# Side-chain edits in a minibinder against a Poaceae BTB domain-containing protein

## Sequences and site

Target, a BTB domain-containing protein from Poaceae (possibly one domain of it): MKEGKEDMKPEVFKALLRFAYTGLLPETRKDQDVTCQHLLVAADRYGMRRLKLICEEKLCECINVGSAAIVLALAEQHRCEGLKKACFDFLAAPANLRAVVATEGFQHLSRSCPSLMAEVITMSLGIS

Starting minibinder, 89 residues: SEEEEEEFKEAAHEFAEDAEEVIEFKYGKAPEGEDLDEEEEEELEKKEKKLKRSFKRILKIIKKSKFNFENFDELIDILELILKIILKL

Here is the predicted structure of the unmutated complex.
Amino acid sequence: MKEGKEDMKPEVFKALLRFAYTGLLPETRKDQDVTCQHLLVAADRYGMRRLKLICEEKLCECINVGSAAIVLALAEQHRCEGLKKACFDFLAAPANLRAVVATEGFQHLSRSCPSLMAEVITMSLGIS
Amino acid sequence: SEEEEEEFKEAAHEFAEDAEEVIEFKYGKAPEGEDLDEEEEEELEKKEKKLKRSFKRILKIIKKSKFNFENFDELIDILELILKIILKL
Repeated sequence: MKEGKEDMKPEVFKALLRFAYTGLLPETRKDQDVTCQHLLVAADRYGMRRLKLICEEKLCECINVGSAAIVLALAEQHRCEGLKKACFDFLAAPANLRAVVATEGFQHLSRSCPSLMAEVITMSLGIS
Repeated sequence: SEEEEEEFKEAAHEFAEDAEEVIEFKYGKAPEGEDLDEEEEEELEKKEKKLKRSFKRILKIIKKSKFNFENFDELIDILELILKIILKL
């Protein structure tokens, strides 16, 4: 397969190889959300289901105001239902939603995922 | 009351659908920021007017029953921010 010929960051590539070789991921808590986002994309692209689930779990633990919209868009794009639910659980708190709506990631989300915008609106109004 | 809840749900879904339509039209027709032709600009204005109308409708319903919303002022602020984002896009 020649898919994914775009440059992959070295740290993401090394994590991918380490997982393929050992079945383990390094534990980095402070800055792992960006690396984990890239690793989720790579795992989905290459059909590495166990790695994808591990990345989803780690991202669920790291949802914050700065990442919520970005992670929500990734979850929709890569069909990560558990991660999507975790993002909406975070956004269900009005203070979190207000802060996230002001982020650059939310403006990107609104452009790339119109149906997610409708879901955010209905969730904010307390309807399904 | 049950009638008030149904009116609220209908208005909420209408606003959400109108928002999705504006976004889809805007970025489905001109994803790279290219100019819309006159016909497309007219259609966008029509969709934006519809969105603004459904927004005013849901706001009116929310204000009428504000004791049913625990974070009333915050909800209004959030919805206004969302509308501004959509219309700027």

The site was a mostly helical surface between target Pro94 and Ile127, combining hydrophobic residues with polar ones such as Arg98 and Arg111. Binder helix 1 ran past target Ile127, Leu125, Ile121 and Pro114, while helix 3 faced Pro94, Arg98, Val101 and Phe106 and also met Ile121 and Leu125.

None of these binders was made or assayed; all structures and binding effects are predictions. Each variant was built on the best design so far, called the working design, and compared with it. All edits were to the binder.

## The helices facing the target

F15M, in helix 1, gave a poorer predicted binder. Binder Phe15 had rested against target Ile121, whereas the methionine variant could not be placed on the target with confidence. A rigid aromatic ring may support this hydrophobic patch better than a flexible chain, though there were no reliable new contacts to confirm this.

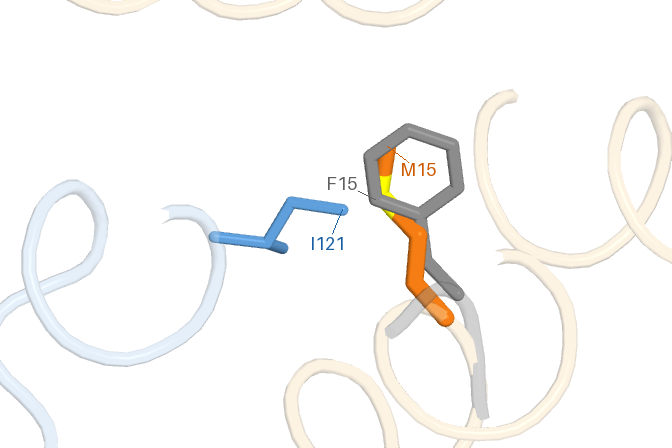
F15M beside target Ile121, with the old side chain in gray, the new one in orange and target residues in blue. Here and below, any dashes link polar atoms that lie close in one sampled model; the discussion ignores those that don't recur across predictions.

E24I in helix 1, together with E74D in helix 3, left the modelled interface about as good as before. Isoleucine at position 24 lay against target Pro114, as glutamate had. The shorter Asp74 only grazed target Pro94 and Arg98, which Glu74 had packed against. Either both edits mattered little or their effects cancelled, and neither was kept.

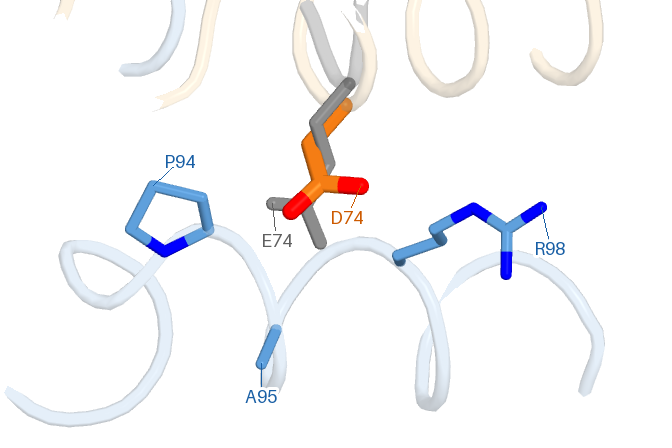
E74D with target Pro94, Ala95 and Arg98.

With F8Y, near the start of helix 1, the modelled interface improved. Tyrosine preserved the ring's packing against target Leu125 and Ile127 and added a hydrogen bond to the backbone of Leu125. The hydroxyl probably accounted for the gain, supplying a polar anchor without sacrificing hydrophobic contact. This variant became the working design.

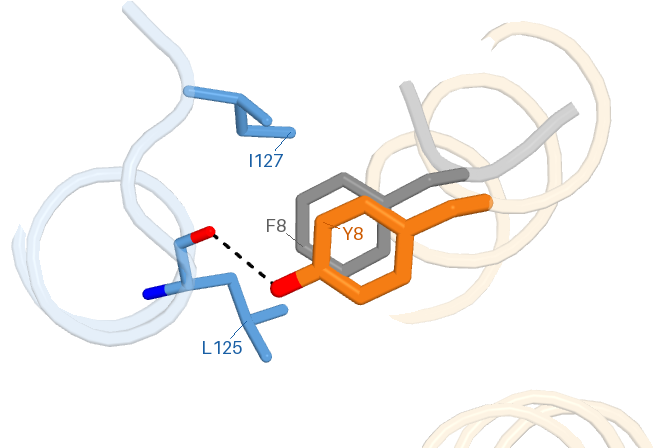
F8Y with target Leu125 and Ile127.

Combining A12W in helix 1 with I78E in helix 3 produced a far poorer predicted binder. Binder Ala12 had sat against target Leu125 and Ile127, and Ile78 against Leu97 and Arg98; the variant had no dependable bound arrangement. Tryptophan may have been too large for the alanine's space, and glutamate would have brought charge next to a leucine. Either edit could have been responsible.

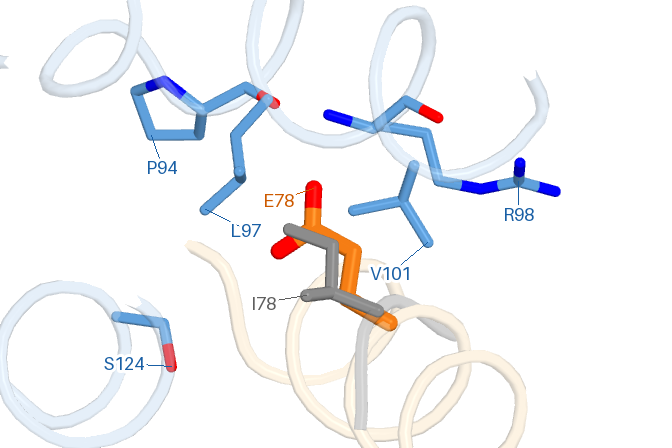
I78E, overlaid on the earlier design's pose, with target Pro94, Leu97, Arg98, Val101 and Ser124.

## Helix 3 and the surface around target Val101

L81W, in helix 3, caused the modelled interface to deteriorate sharply. Binder Leu81 had packed against target Val101. Tryptophan kept that contact, reached Ala102 and formed a hydrogen bond to the Val101 backbone, but neighbouring binder Ile82 lost its contact with Val101. The bulky ring may have disturbed the seating of the helix, at a cost that its new contacts did not repay.

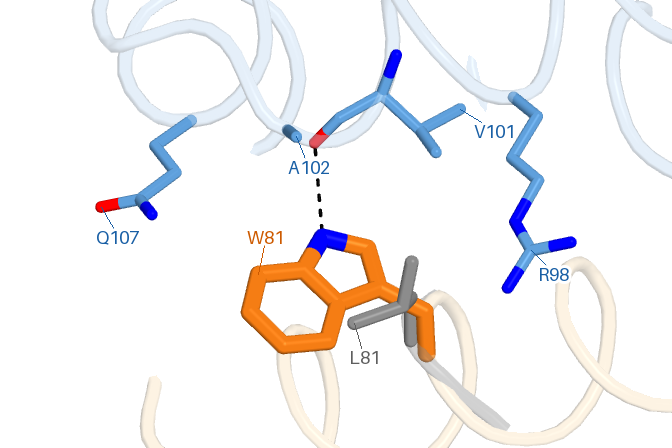
L81W with target Arg98, Val101, Ala102 and Gln107.

I23F in helix 1 and E74M in helix 3 together made a much poorer predicted binder, whose position on the target was uncertain. In the working design, Ile23 had contacted target Pro114 and Met117, and Glu74 had contacted Pro94. A ring might have crowded the first site, while methionine removed an acidic group near target Arg98. The two effects could not be separated.

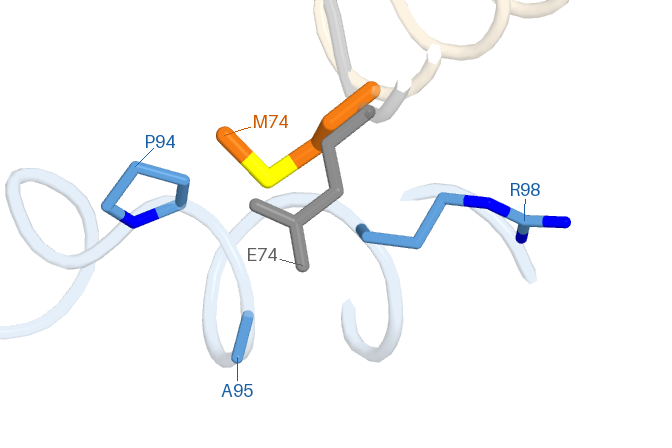
E74M, overlaid on the earlier design's pose, with target Pro94, Ala95 and Arg98.

After I82R, in helix 3, the modelled interface deteriorated greatly. Binder Ile82 had bridged target Val101 and Ile121, and no reliable complex was obtained with arginine. The likely difficulty was burying a long, charged side chain among hydrophobic residues that could not replace its hydrogen bonds to water.

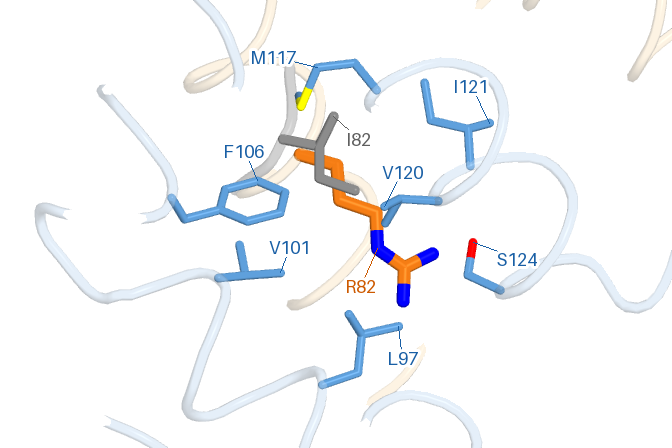
I82R, overlaid on the earlier design's pose, with target residues including Val101, Phe106, Met117 and Ile121.

L79I, also in helix 3, yielded a poorer predicted binder. Both isomers packed against target Leu125, but in the variant, binder Leu75 no longer met target Ser124. Isoleucine branches closer to the backbone and may have shifted the local packing, suggesting that shape mattered here as well as hydrophobicity. The working design still carried only F8Y.

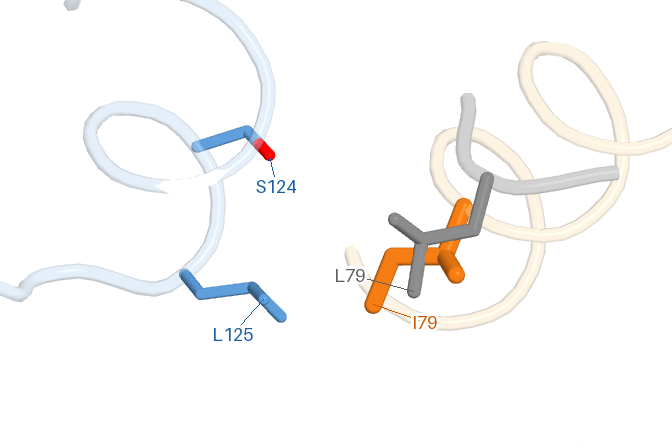
L79I with target Ser124 and Leu125.

## Helix 1 and the loop residues beyond it

Y27K, in the loop after helix 1, made a better predicted binder. Binder Tyr27 had leaned on target Arg111. Lysine instead lay along Ser112 and Pro114 and formed a hydrogen bond to the Ser112 backbone. A non-aromatic chain may have fitted this edge more easily than the ring, though the contacts alone did not show which change mattered. Y27K joined F8Y in the working design.

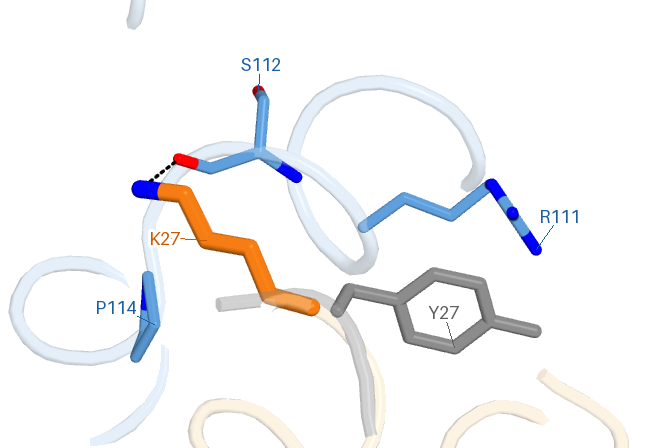
Y27K with target Arg111, Ser112 and Pro114.

A16V, in helix 1, made little difference to predicted binding and was not retained. Alanine had packed against target Ala118 and Ile121; valine only brushed these, along with Thr122, Leu125 and Ile127. Binder Glu20 lost target Pro114 and Ser115, and binder Ile23 lost Met117, while binder Glu74 gained Ala95 and Ile82 gained Val120. The extra bulk seemed to redistribute contact between the helices without a net benefit.

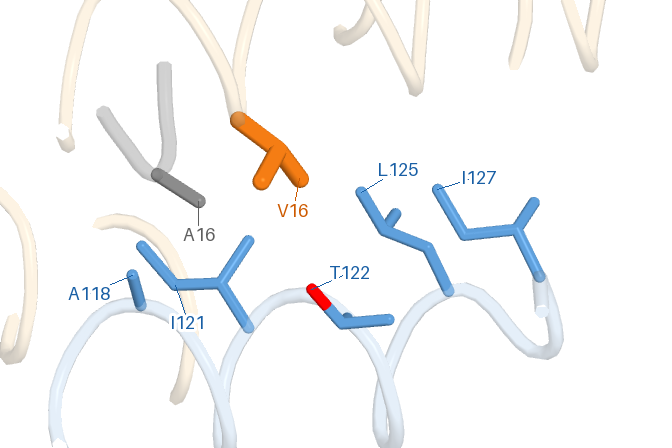
A16V with target Ala118, Ile121, Thr122, Leu125 and Ile127.

The modelled interface held level with D37T, a loop edit that was also set aside. Neither aspartate nor threonine made persistent contact with the target, which probably explained the indifference. Binder Leu89 lost a contact with target Ser110, without evident cost.

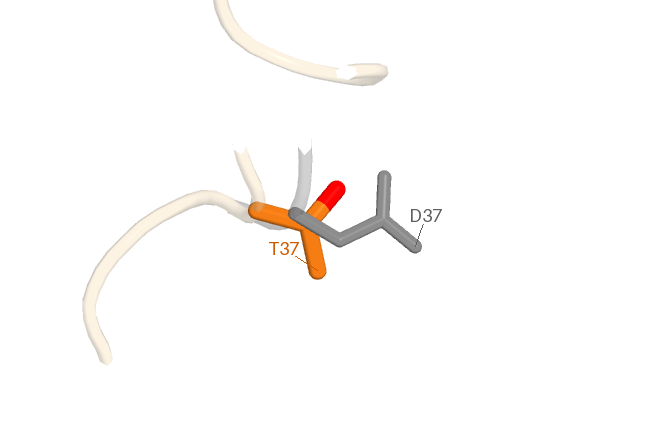
D37T, with no target residue near enough to be drawn.

With K9L and E24Y, both in helix 1, the modelled interface deteriorated. Position 9 only grazed target Ile127 before and after, and position 24 stayed against Pro114. Elsewhere, binder Ala16 lost target Ala118 and Ile121, and binder Glu20 lost Pro114, although binder Leu81 gained Arg98. The middle of helix 1 appeared to have loosened, but this could not be assigned to one edit.

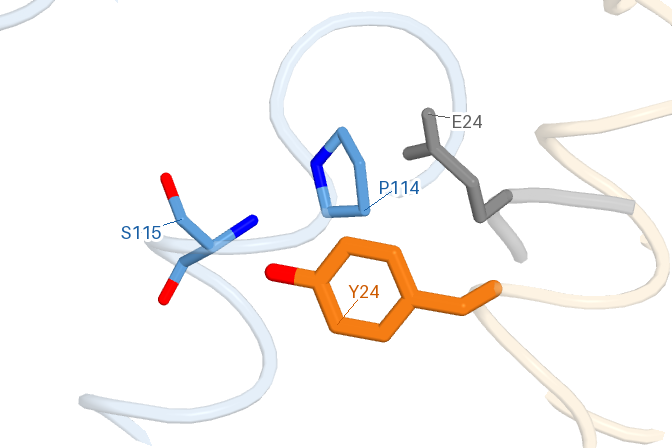
E24Y with target Pro114 and Ser115.

K27L, in the loop after helix 1, gave a comparable predicted binder. Leucine kept the contact with target Pro114 but lost both the packing and the hydrogen bond at Ser112. Neither that bond nor the positive charge therefore seemed essential. The advantage over tyrosine more plausibly came from reaching Pro114 or shedding the ring. Lys27 stayed in the working design.

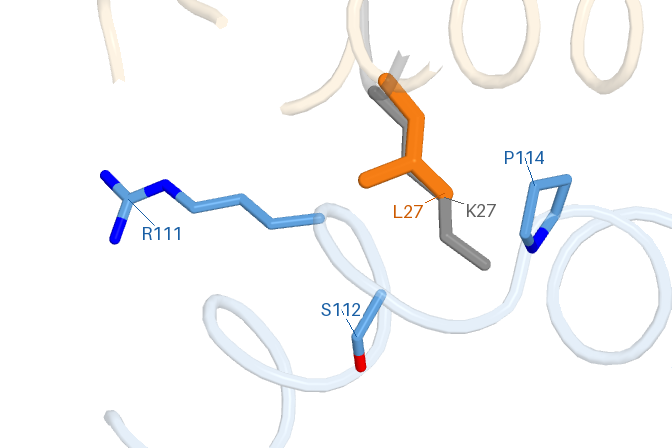
K27L with target Arg111, Ser112 and Pro114.

## Contacts around target Pro94 and Phe106

E74R, in helix 3, resulted in a poorer predicted binder. Glutamate had packed against target Pro94 and Arg98 and, in this working design, formed a hydrogen bond to the Ala95 backbone. Arginine touched those residues but lacked the bond, and it placed positive charge beside Arg98. A preference for an acid here would also fit the earlier aspartate and methionine variants, although each carried a second edit.

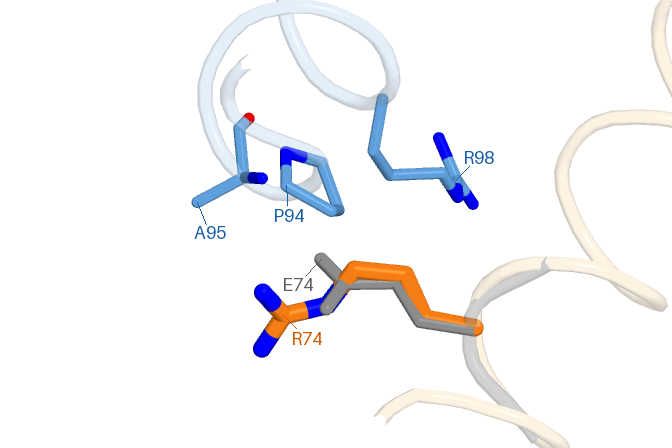
E74R with target Pro94, Ala95 and Arg98.

The modelled interface improved when H13R in helix 1 was paired with I85V in helix 3. Arg13 only skimmed target Ile127, against which histidine had packed, while the smaller Val85 kept Phe106 and added Gln107. Binder Ile23 gained target Ser110 and Arg111, whereas binder Leu75, Leu81 and Leu89 lost Ser124, Val101 and Ser110, respectively. The binder may have settled a little differently, but neither edit could be credited alone. Both entered the working design.

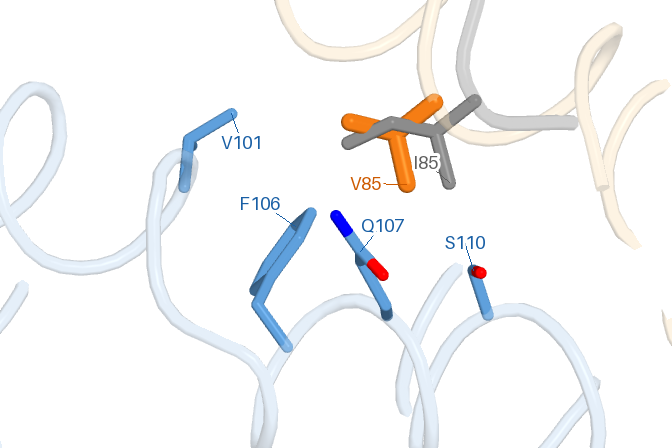
I85V with target Val101, Phe106, Gln107 and Ser110.

## Helix 1 along target Pro114 and Ile121

E24A, in helix 1, left predicted binding essentially unchanged and was not adopted. Even alanine reached target Pro114. Together with the earlier isoleucine variant, this suggested that the contact needed neither the length nor the charge of glutamate.

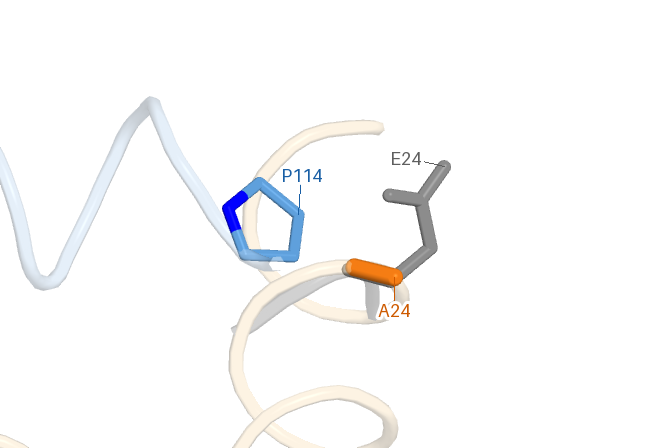
E24A with target Pro114.

A19S, in helix 1, caused the modelled interface to deteriorate. Both side chains made only marginal contact with target Ile121, so direct contacts did not explain the result. Binder Ile23 lost target Ser110 and Arg111, while binder Asp77 gained packing on Arg98 and Leu89 regained Ser110. Serine is more polar and less helix-favoring than alanine, and may have unsettled this stretch.

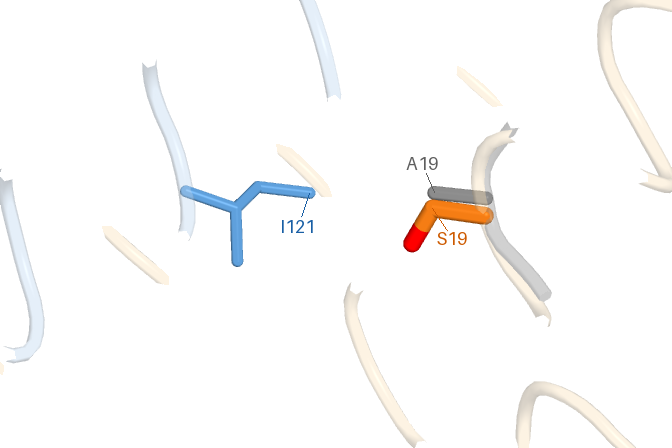
A19S with target Ile121.

I23M, in helix 1, produced neither a better nor a poorer predicted binder. Methionine retained target Ser110, Pro114 and Met117 but not Arg111. Binder Leu89 gained Ser110, while binder Ala16, Ile58 and Ile86 lost Ala118, Leu125 and Met117, respectively. The position apparently accepted another non-aromatic hydrophobic chain, and isoleucine was kept.

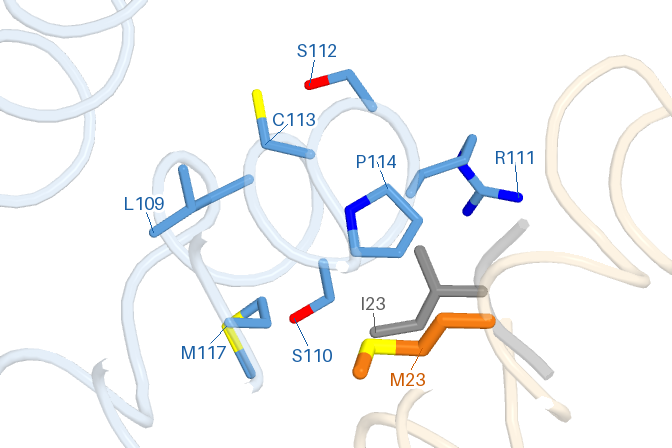
I23M with target residues including Ser110, Arg111, Pro114 and Met117.

## The final complex

The best design carried F8Y, H13R, Y27K and I85V. It was a far better predicted binder than the starting design, and its interface was modelled with confidence.

Final minibinder: SEEEEEEYKEAAREFAEDAEEVIEFKKGKAPEGEDLDEEEEEELEKKEKKLKRSFKRILKIIKKSKFNFENFDELIDILELILKVILKL

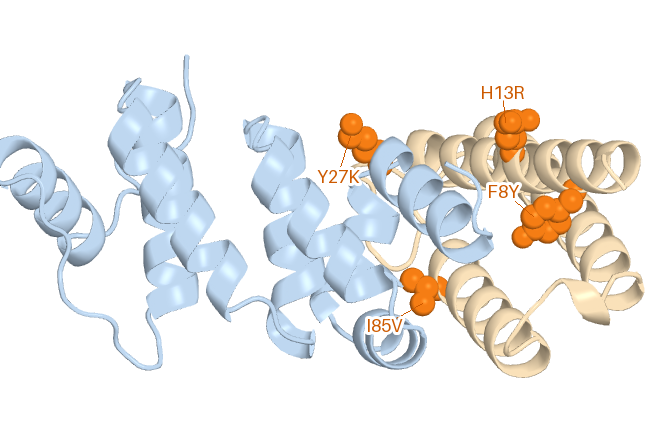
The whole final complex, with the target in pale blue, the binder in pale orange and side chains that differ from the start as orange spheres.

## What this target wants from a binder

The predictions favored a closely fitted hydrophobic core. On binder helix 1, Tyr8 and Ala12 covered target Leu125 and Ile127, with the tyrosine also hydrogen bonded to the target backbone. Aromatic Phe15 and small Ala16 met target Ile121, and aliphatic Ile23 met Pro114 and Met117. On helix 3, binder Ile78 lay against target Leu97, Leu79 against Leu125, Ile82 against Val101, Phe106 and Ile121, and Val85 against Phe106 and Gln107.

At the rim, the models favored an acid at binder position 74 near target Arg98, which formed a salt bridge with binder Asp77. Position 27 suited a non-aromatic chain reaching target Pro114, with lysine and leucine performing alike. Position 24 accepted glutamate or alanine, and position 37 lay away from the site.

The predictions disfavored arginine at binder positions 82 and 74, tryptophan at 81, and even the modest changes F15M, A19S and L79I. Large rings at 12, 23 and 24 and an acid at 78 remained suspect, having appeared only in paired edits. Extra contacts or a new hydrogen bond did not ensure a better predicted binder, and seemed most useful when the surrounding packing was preserved.